# Shaping a minibinder for a Streptomyces N-acetyltransferase

The target is an N-acetyltransferase from Streptomyces.

Target sequence: MPASPTPAPTPTVTPPAPLTTDRLLLRAVHRGDLAAVTRLWTDPEVRHHLGGPVTEPVIRIRQRRIVGAAGCHAVIRAEDDVLLGLVTVEPGARNGETEVSYQFLPEHWGKGYAREAVGAVVARVLEGTPSVVALTQEANHRSRRLLEAVGLEHAESFVEWDARQVLYRIRRG

Starting minibinder: EKTPEELFQEAERYVRAVVRSDGGQFYIKAFRKMSPELKEAILEVLKEEGEDFDPLLKMLEEAMKR

Predicted complex (target, then binder):
Amino acid sequence: MPASPTPAPTPTVTPPAPLTTDRLLLRAVHRGDLAAVTRLWTDPEVRHHLGGPVTEPVIRIRQRRIVGAAGCHAVIRAEDDVLLGLVTVEPGARNGETEVSYQFLPEHWGKGYAREAVGAVVARVLEGTPSVVALTQEANHRSRRLLEAVGLEHAESFVEWDARQVLYRIRRG
Amino acid sequence: EKTPEELFQEAERYVRAVVRSDGGQFYIKAFRKMSPELKEAILEVLKEEGEDFDPLLKMLEEAMKR
Repeated sequence: MPASPTPAPTPTVTPPAPLTTDRLLLRAVHRGDLAAVTRLWTDPEVRHHLGGPVTEPVIRIRQRRIVGAAGCHAVIRAEDDVLLGLVTVEPGARNGETEVSYQFLPEHWGKGYAREAVGAVVARVLEGTPSVVALTQEANHRSRRLLEAVGLEHAESFVEWDARQVLYRIRRG
Repeated sequence: EKTPEELFQEAERYVRAVVRSDGGQFYIKAFRKMSPELKEAILEVLKEEGEDFDPLLKMLEEAMKR
């Protein structure tokens, strides 16, 4: 058997390089972002399909670790520098595949920002890895429509942590 | 029956999910329903993560009490 070539480098766990889109700057999380980011962990509308507000011990862990966190993109609206949400990339998180996750503040829903941000991040990650996956609850129809619009396809359904989950995947084409 | 490796992988996925905001209150409820073997694997993973995780470890240990 010939030796397999070394795989292309996976997306790194270092702070993300900036990425720009038509309306957005995606950059590392800064200390000034903490209030808006903490809202993503506590806002009932954001958390509706994520098991409710994050518990206080976990909020403190995240606040200490989120500034400059590897793979974590603050999604910034370029015109006024407002934080809209987060997009996070975790290499190897799901059976060796790279997983993307995202959360956006409710006042910024319905304007195409999530599709624009997640699409840009997924495209960049696919330059360095053969596939990207995302996990969401089966009942989270907004998230499922977003993933489909970005180009991910439903791959698996299962129960995990007492909730029906769906896994979406996109492969480098 | 899950192998020790499968239990450890499942425990790592749970801890990652809790830390990443995916679980909120939901993961405490799920933890209570887990097998004793998986619960112990999760606590072991948390102990290995270090002092920053001690409050979460304590919260889950309290969730195990009868």

All structures and all gains or losses in binding described here are computed, and none has been checked by measurement.

## The binder's central loop and fourth helix

Trial 1. What does Asp22Asn + Asp52Ser, in the binder's loop and fourth helix, do to the starting design?

Result: Predicted affinity is lower. Two negative charges are removed, but neither design settles reliably on the target, so no contacts explain the drop. The starting design remains the template, the best so far, on which the next replacement is made.

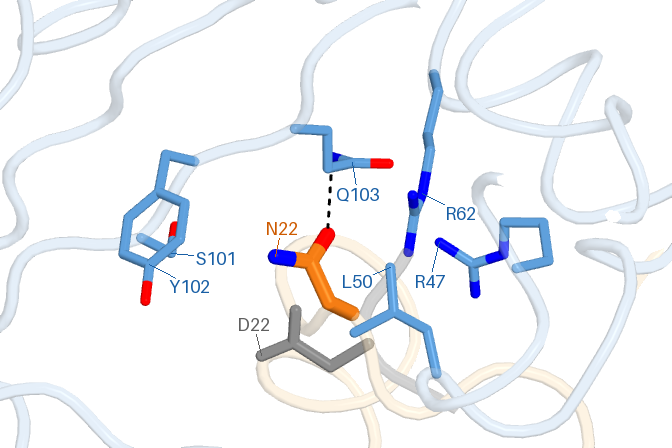
Asp22Asn near target Arg47, Leu50 and Arg62, with the old side chain gray, the new one orange and target residues blue. Each close-up shows one of several predicted models, with close polar atoms joined by dashes; a bond that most other predictions lack is treated as absent in the text.

Trial 2. How does the loop replacement Arg20Glu fare?

Result: The prediction is about level. Where the template has no dependable pose, the variant puts Glu20 near the target's Glu90, an unpromising pairing of like charges. Arg20 stays.

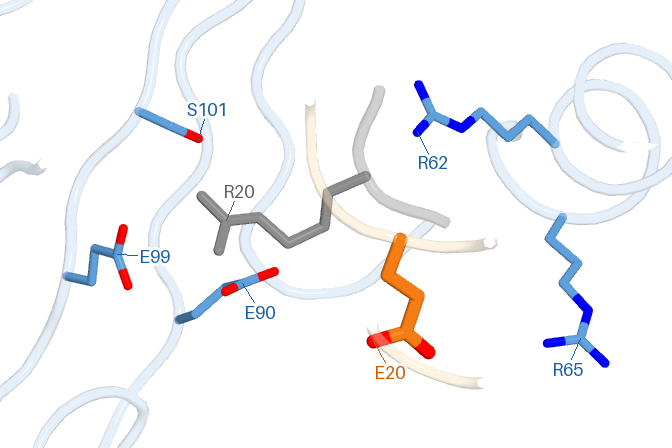
Arg20Glu beside target Arg62, Glu90 and Glu99.

Trial 3. What follows from Ser21Tyr, next along the loop?

Result: The modelled interaction gets stronger, and this becomes the template. The previously unplaced binder now has a pose, with Tyr21 brushing target Arg47, Arg62 and Glu99. A ring offers more surface than serine, though such light contacts hardly explain the gain.

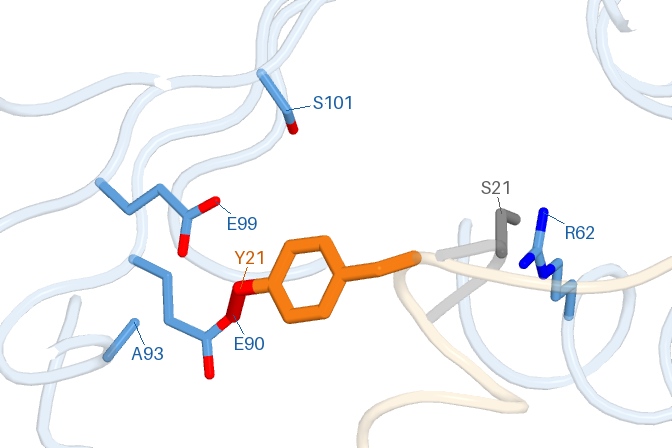
Ser21Tyr in superimposed designs, with target Arg62, Glu90 and Glu99.

Trial 4. Does Phe53Val in the fourth helix matter?

Result: Predicted affinity is essentially unchanged, and Phe53 stays. Phenylalanine lies against target Ile61 and Arg65, while valine reaches only Ile61. The binder shifts, losing some packing elsewhere, but its Arg13 gains a salt bridge to target Glu160, which may partly compensate.

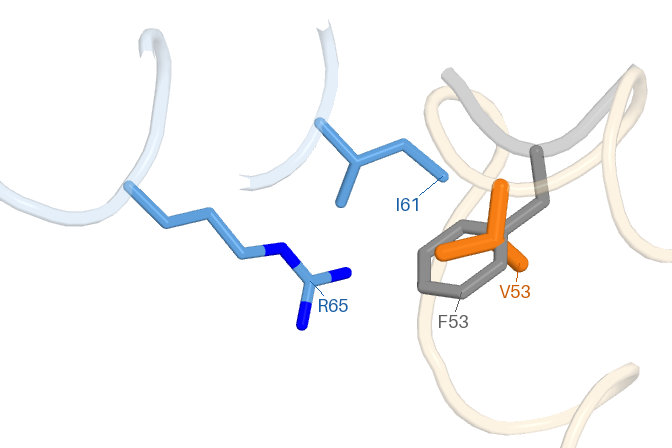
Phe53Val beside target Ile61 and Arg65.

## The first and fourth helices

Trial 5. What happens with Val18Trp in the first helix?

Result: The variant comes out behind in the prediction and is dropped. Val18 takes part in a backbone hydrogen bond with target Arg62, whereas Trp18 leaves the pose uncertain. The bulky ring may not fit here.

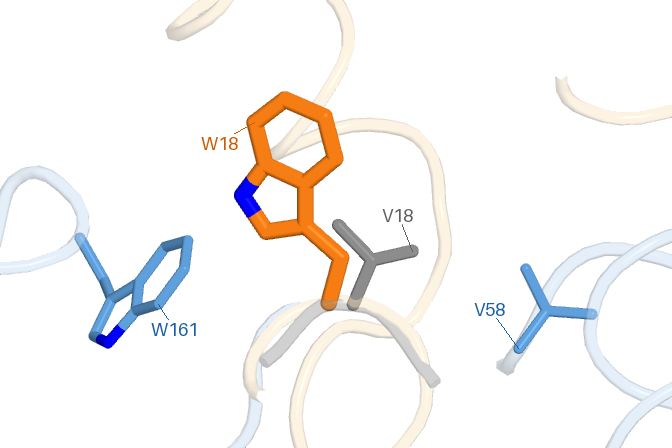
Val18Trp near target Val58 and Trp161.

Trial 6. How does the fourth helix respond to Leu56Thr?

Result: Predicted affinity is much lower, so Leu56 stays. Leucine rests on target Ile61, and with threonine no reliable pose remains. A shorter, more polar side chain probably cannot maintain this hydrophobic contact.

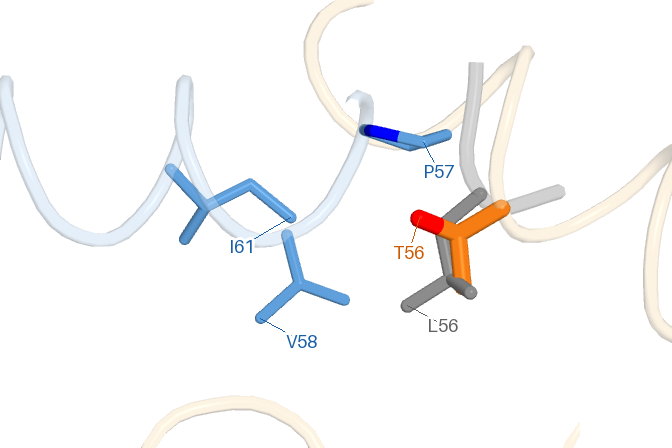
Leu56Thr beside target Pro57, Val58 and Ile61.

Trial 7. What is the effect of Tyr14Glu in the first helix?

Result: The predicted effect is negative, and Tyr14 is retained. Its ring lies against target Trp161, while the glutamate variant has no clear placement. A carboxylate is likely a poor substitute for an aromatic partner.

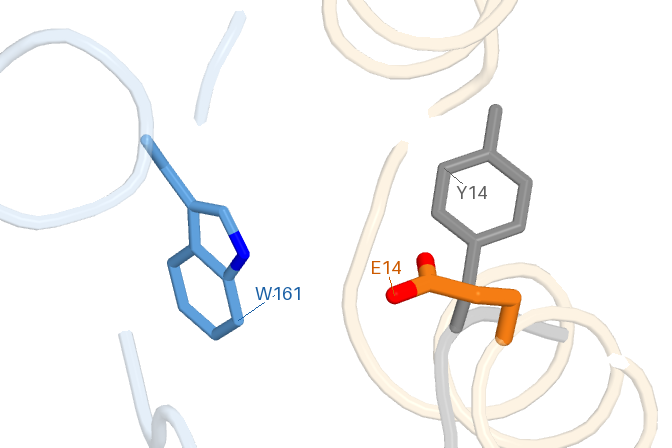
Tyr14Glu beside target Trp161.

Trial 8. And what about Val18Ala?

Result: The modelled interaction gets weaker, leaving the template as it is. The pose that supports the backbone bond to target Arg62 becomes doubtful again. Since both larger and smaller side chains lose, valine's size may help seat this helix.

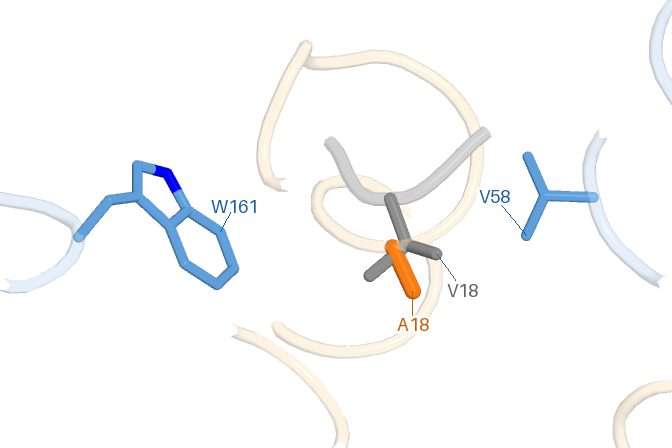
Val18Ala near target Val58 and Trp161.

## The loop and second helix

Trial 9. How does Arg20Leu + Tyr27Lys, in the loop and second helix, compare?

Result: It comes out behind in the prediction and is set aside. In the template, Arg20 forms a salt bridge with target Glu90, and Tyr27 hydrogen-bonds to target Thr55 while contacting Trp161. The variant cannot be placed reliably, and either replacement could be responsible.

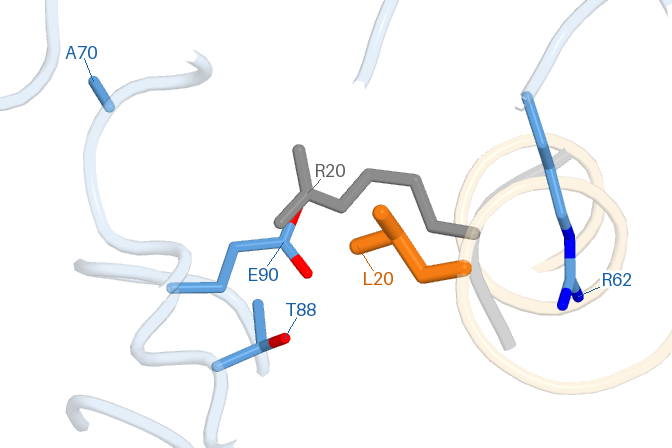
Arg20Leu near target Arg62, Thr88 and Glu90.

Trial 10. What does Asp22Val + Lys33Asn do in the same two segments?

Result: Predicted affinity is higher, and both replacements enter the template. Asp22 only grazes the target, whereas Val22 sits against its Trp161. Asn33 gives up lysine's salt bridge to target Asp162. Nearby, binder Gly23 gains a backbone hydrogen bond with target Leu50. Better loop packing may outweigh the lost charge pair, but neither replacement is tested alone.

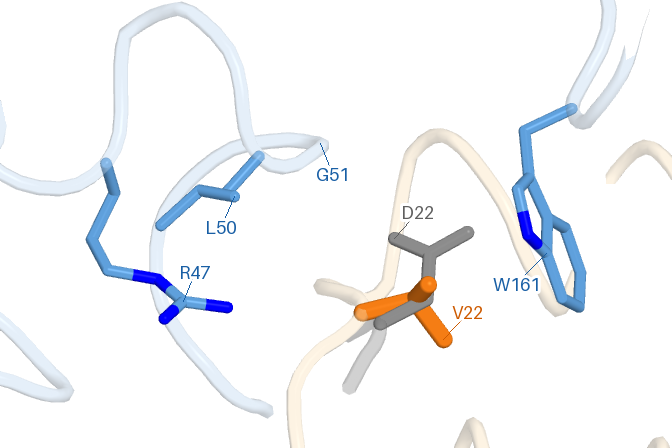
Asp22Val near target Arg47, Leu50, Gly51 and Trp161.

Trial 11. Where does Arg20His + Phe53Trp lead?

Result: The modelled interaction gets much weaker, and the pair is discarded. The template pairs Arg20 with target Glu90 and rests Phe53 on target Ile61 and Arg65, but the variant has no dependable pose. Histidine is shorter and mostly uncharged, and tryptophan may crowd its site. Their effects cannot be separated.

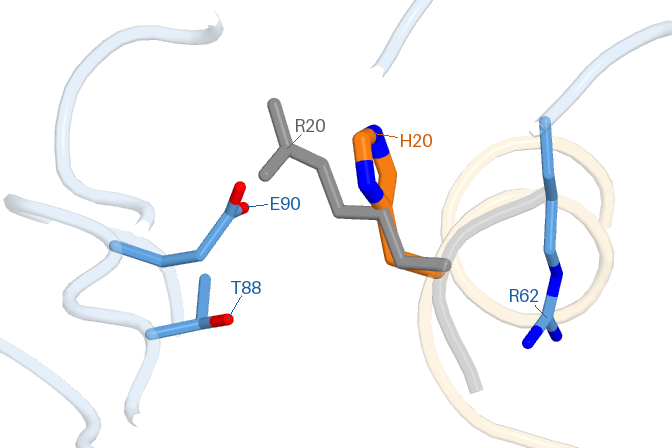
Arg20His near target Arg62, Thr88 and Glu90.

## Around the binder's position 26

Trial 12. What comes of Phe26Met + Pro55Lys, in the loop and fourth helix?

Result: The predicted effect is negative, so neither is kept. Met26 retains phenylalanine's contacts with target Leu50, Gly51 and Trp161 but loses His49. Lys55, like proline, touches target Pro57. These small differences do not clearly explain the outcome.

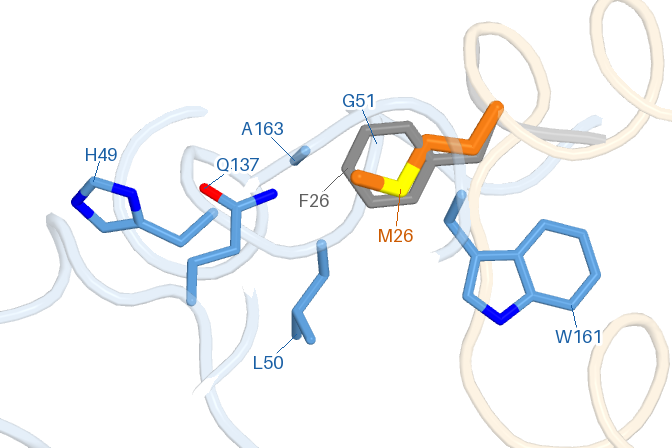
Phe26Met among target His49, Leu50, Gly51 and Trp161.

Trial 13. How does the loop take Gly23Phe + Phe26Leu?

Result: This variant falls far behind in the prediction, and the template stands. With the pose now uncertain, neither Gly23's backbone bond to target Leu50 nor the packing at position 26 can be counted on. Glycine may permit a close approach that phenylalanine blocks, though Leu26 could also contribute.

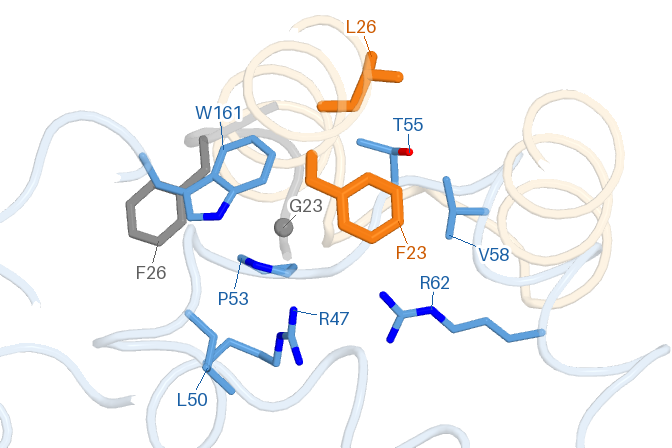
Gly23Phe + Phe26Leu in superimposed designs, with target Arg47, Leu50, Thr55 and Trp161.

Trial 14. What does Phe26Asn do on its own?

Result: Predicted affinity is much higher, making this the template. Phenylalanine's broad packing gives way to faint contact with target Gly51 and Trp161. Binder Gly23 switches its backbone bond from target Leu50 to Thr55, and binder Val22 gains a backbone bond with target Arg47. The benefit may come from letting the loop settle differently, rather than from asparagine's own contacts.

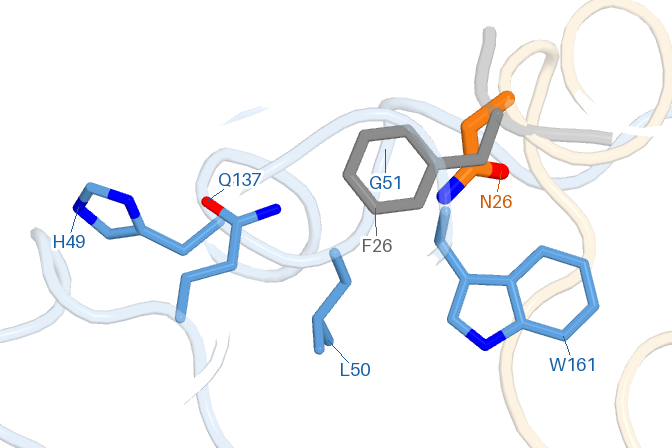
Phe26Asn among target His49, Leu50, Gly51 and Trp161.

## The loop and its neighboring helices

Trial 15. What is the outcome of Arg20Ser + Tyr27Glu?

Result: The modelled interaction gets weaker, and both are rejected. Ser20 makes a backbone bond with target Arg62 but loses the Glu90 salt bridge. Glu27 touches target Trp161 in place of tyrosine's contacts with Thr55 and Val58. Binder Tyr21 gains hydrogen bonds in the shifted pose, apparently too little to compensate.

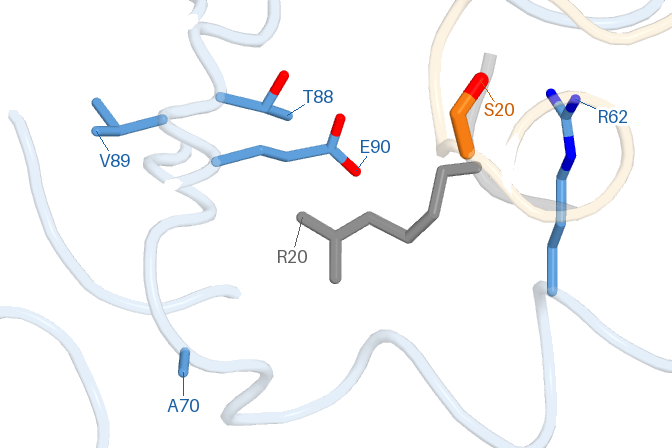
Arg20Ser near target Arg62, Thr88 and Glu90.

Trial 16. How does Val22Thr + Gln25Glu fare in the loop?

Result: Predicted affinity is lower, so the template is unchanged. Thr22 preserves valine's contacts with target Arg47 and Trp161. Glu25 loses glutamine's backbone bond with target Gly51 and only skims the surface. That loss is a plausible cause, although threonine's added polarity may also count.

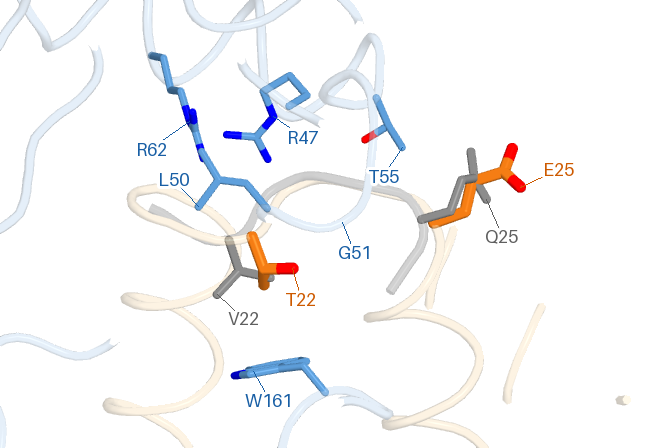
Val22Thr + Gln25Glu near target Arg47, Gly51, Thr55 and Trp161.

Trial 17. What happens with Gln25Phe + Asp52Glu, in the loop and fourth helix?

Result: The pair comes out ahead in the prediction and forms the new template. Phe25 moves the backbone bond from target Gly51 to Leu50 and lays its ring on Trp161. Asp52 has a salt bridge to target Arg65, while the longer Glu52 bridges to both Arg64 and Arg65. As the pose shifts, binder Val22 leaves Trp161 and binder Arg20 gains a salt bridge to target Glu99. Either replacement could contribute.

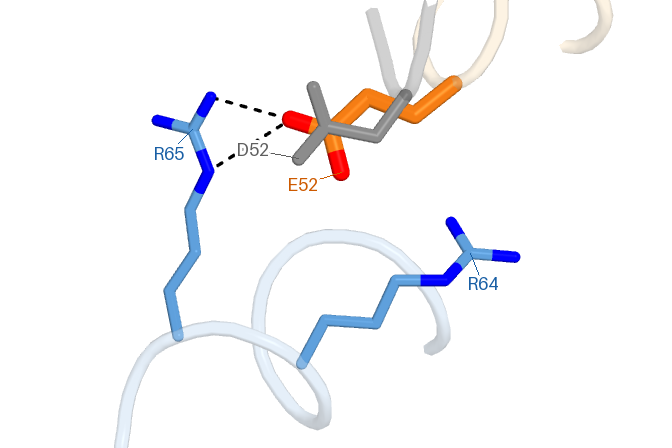
Asp52Glu beside target Arg64 and Arg65.

Trial 18. What does Phe25Gln do with Glu52 still in place?

Result: The predicted effect is negative, and Phe25 stays. Glutamine returns to target Gly51 and gives up the Trp161 contact, and the pose moves, breaking binder Arg20's salt bridge to target Glu99. This single reversal supports a contribution from phenylalanine itself, while Glu52's share remains uncertain.

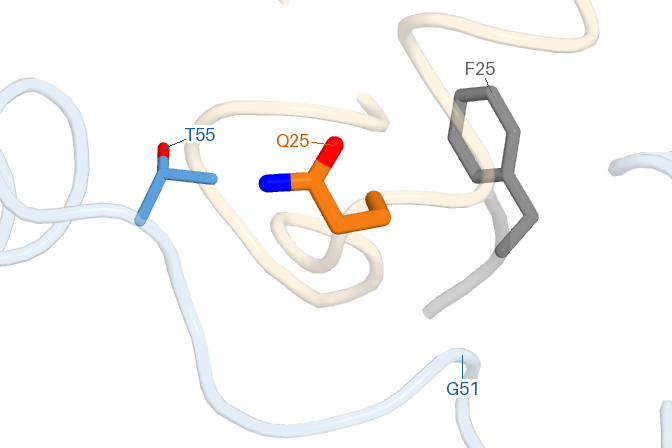
Phe25Gln in superimposed designs, with target Gly51 and Thr55.

## What the target wants

The best design is that of trial 17, carrying Ser21Tyr + Asp22Val + Gln25Phe + Phe26Asn + Lys33Asn + Asp52Glu. It is far ahead of the start in the prediction, and its interface is modelled with confidence.

Final sequence: EKTPEELFQEAERYVRAVVRYVGGFNYIKAFRNMSPELKEAILEVLKEEGEEFDPLLKMLEEAMKR

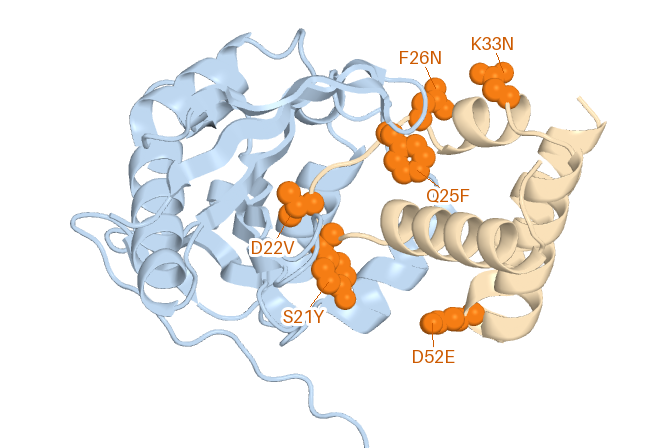
The final complex, with the target pale blue, the binder pale orange and side chains that differ from the start as orange spheres.

The predictions favor a closely fitted binder loop. Its Arg20 pairs with target Glu90 and Glu99, Tyr21 nestles among target Trp41, Arg62, Arg65 and Ile66, and Val22 lies on target strand residues including Leu86, Thr88 and Tyr102. Glycine at binder position 23, phenylalanine at 25 and a small polar asparagine at 26 complete the favored pattern.

Around the loop, the models favor aromatic binder residues, Tyr14 and Phe25, against target Trp161. Binder Val18 and Leu56 supply hydrophobic contact with target Val58, and Tyr27 hydrogen-bonds to target Thr55. Binder Glu52 complements target Arg64 and Arg65, while position 53, beside target Ile61, tolerates phenylalanine or valine.

The predictions argue against alanine or tryptophan at binder position 18, glutamate at 14 and threonine at 56. Replacing Gly23, Tyr27 or, once the binder has a settled pose, Arg20 also looks unfavorable, though that evidence comes only from paired replacements.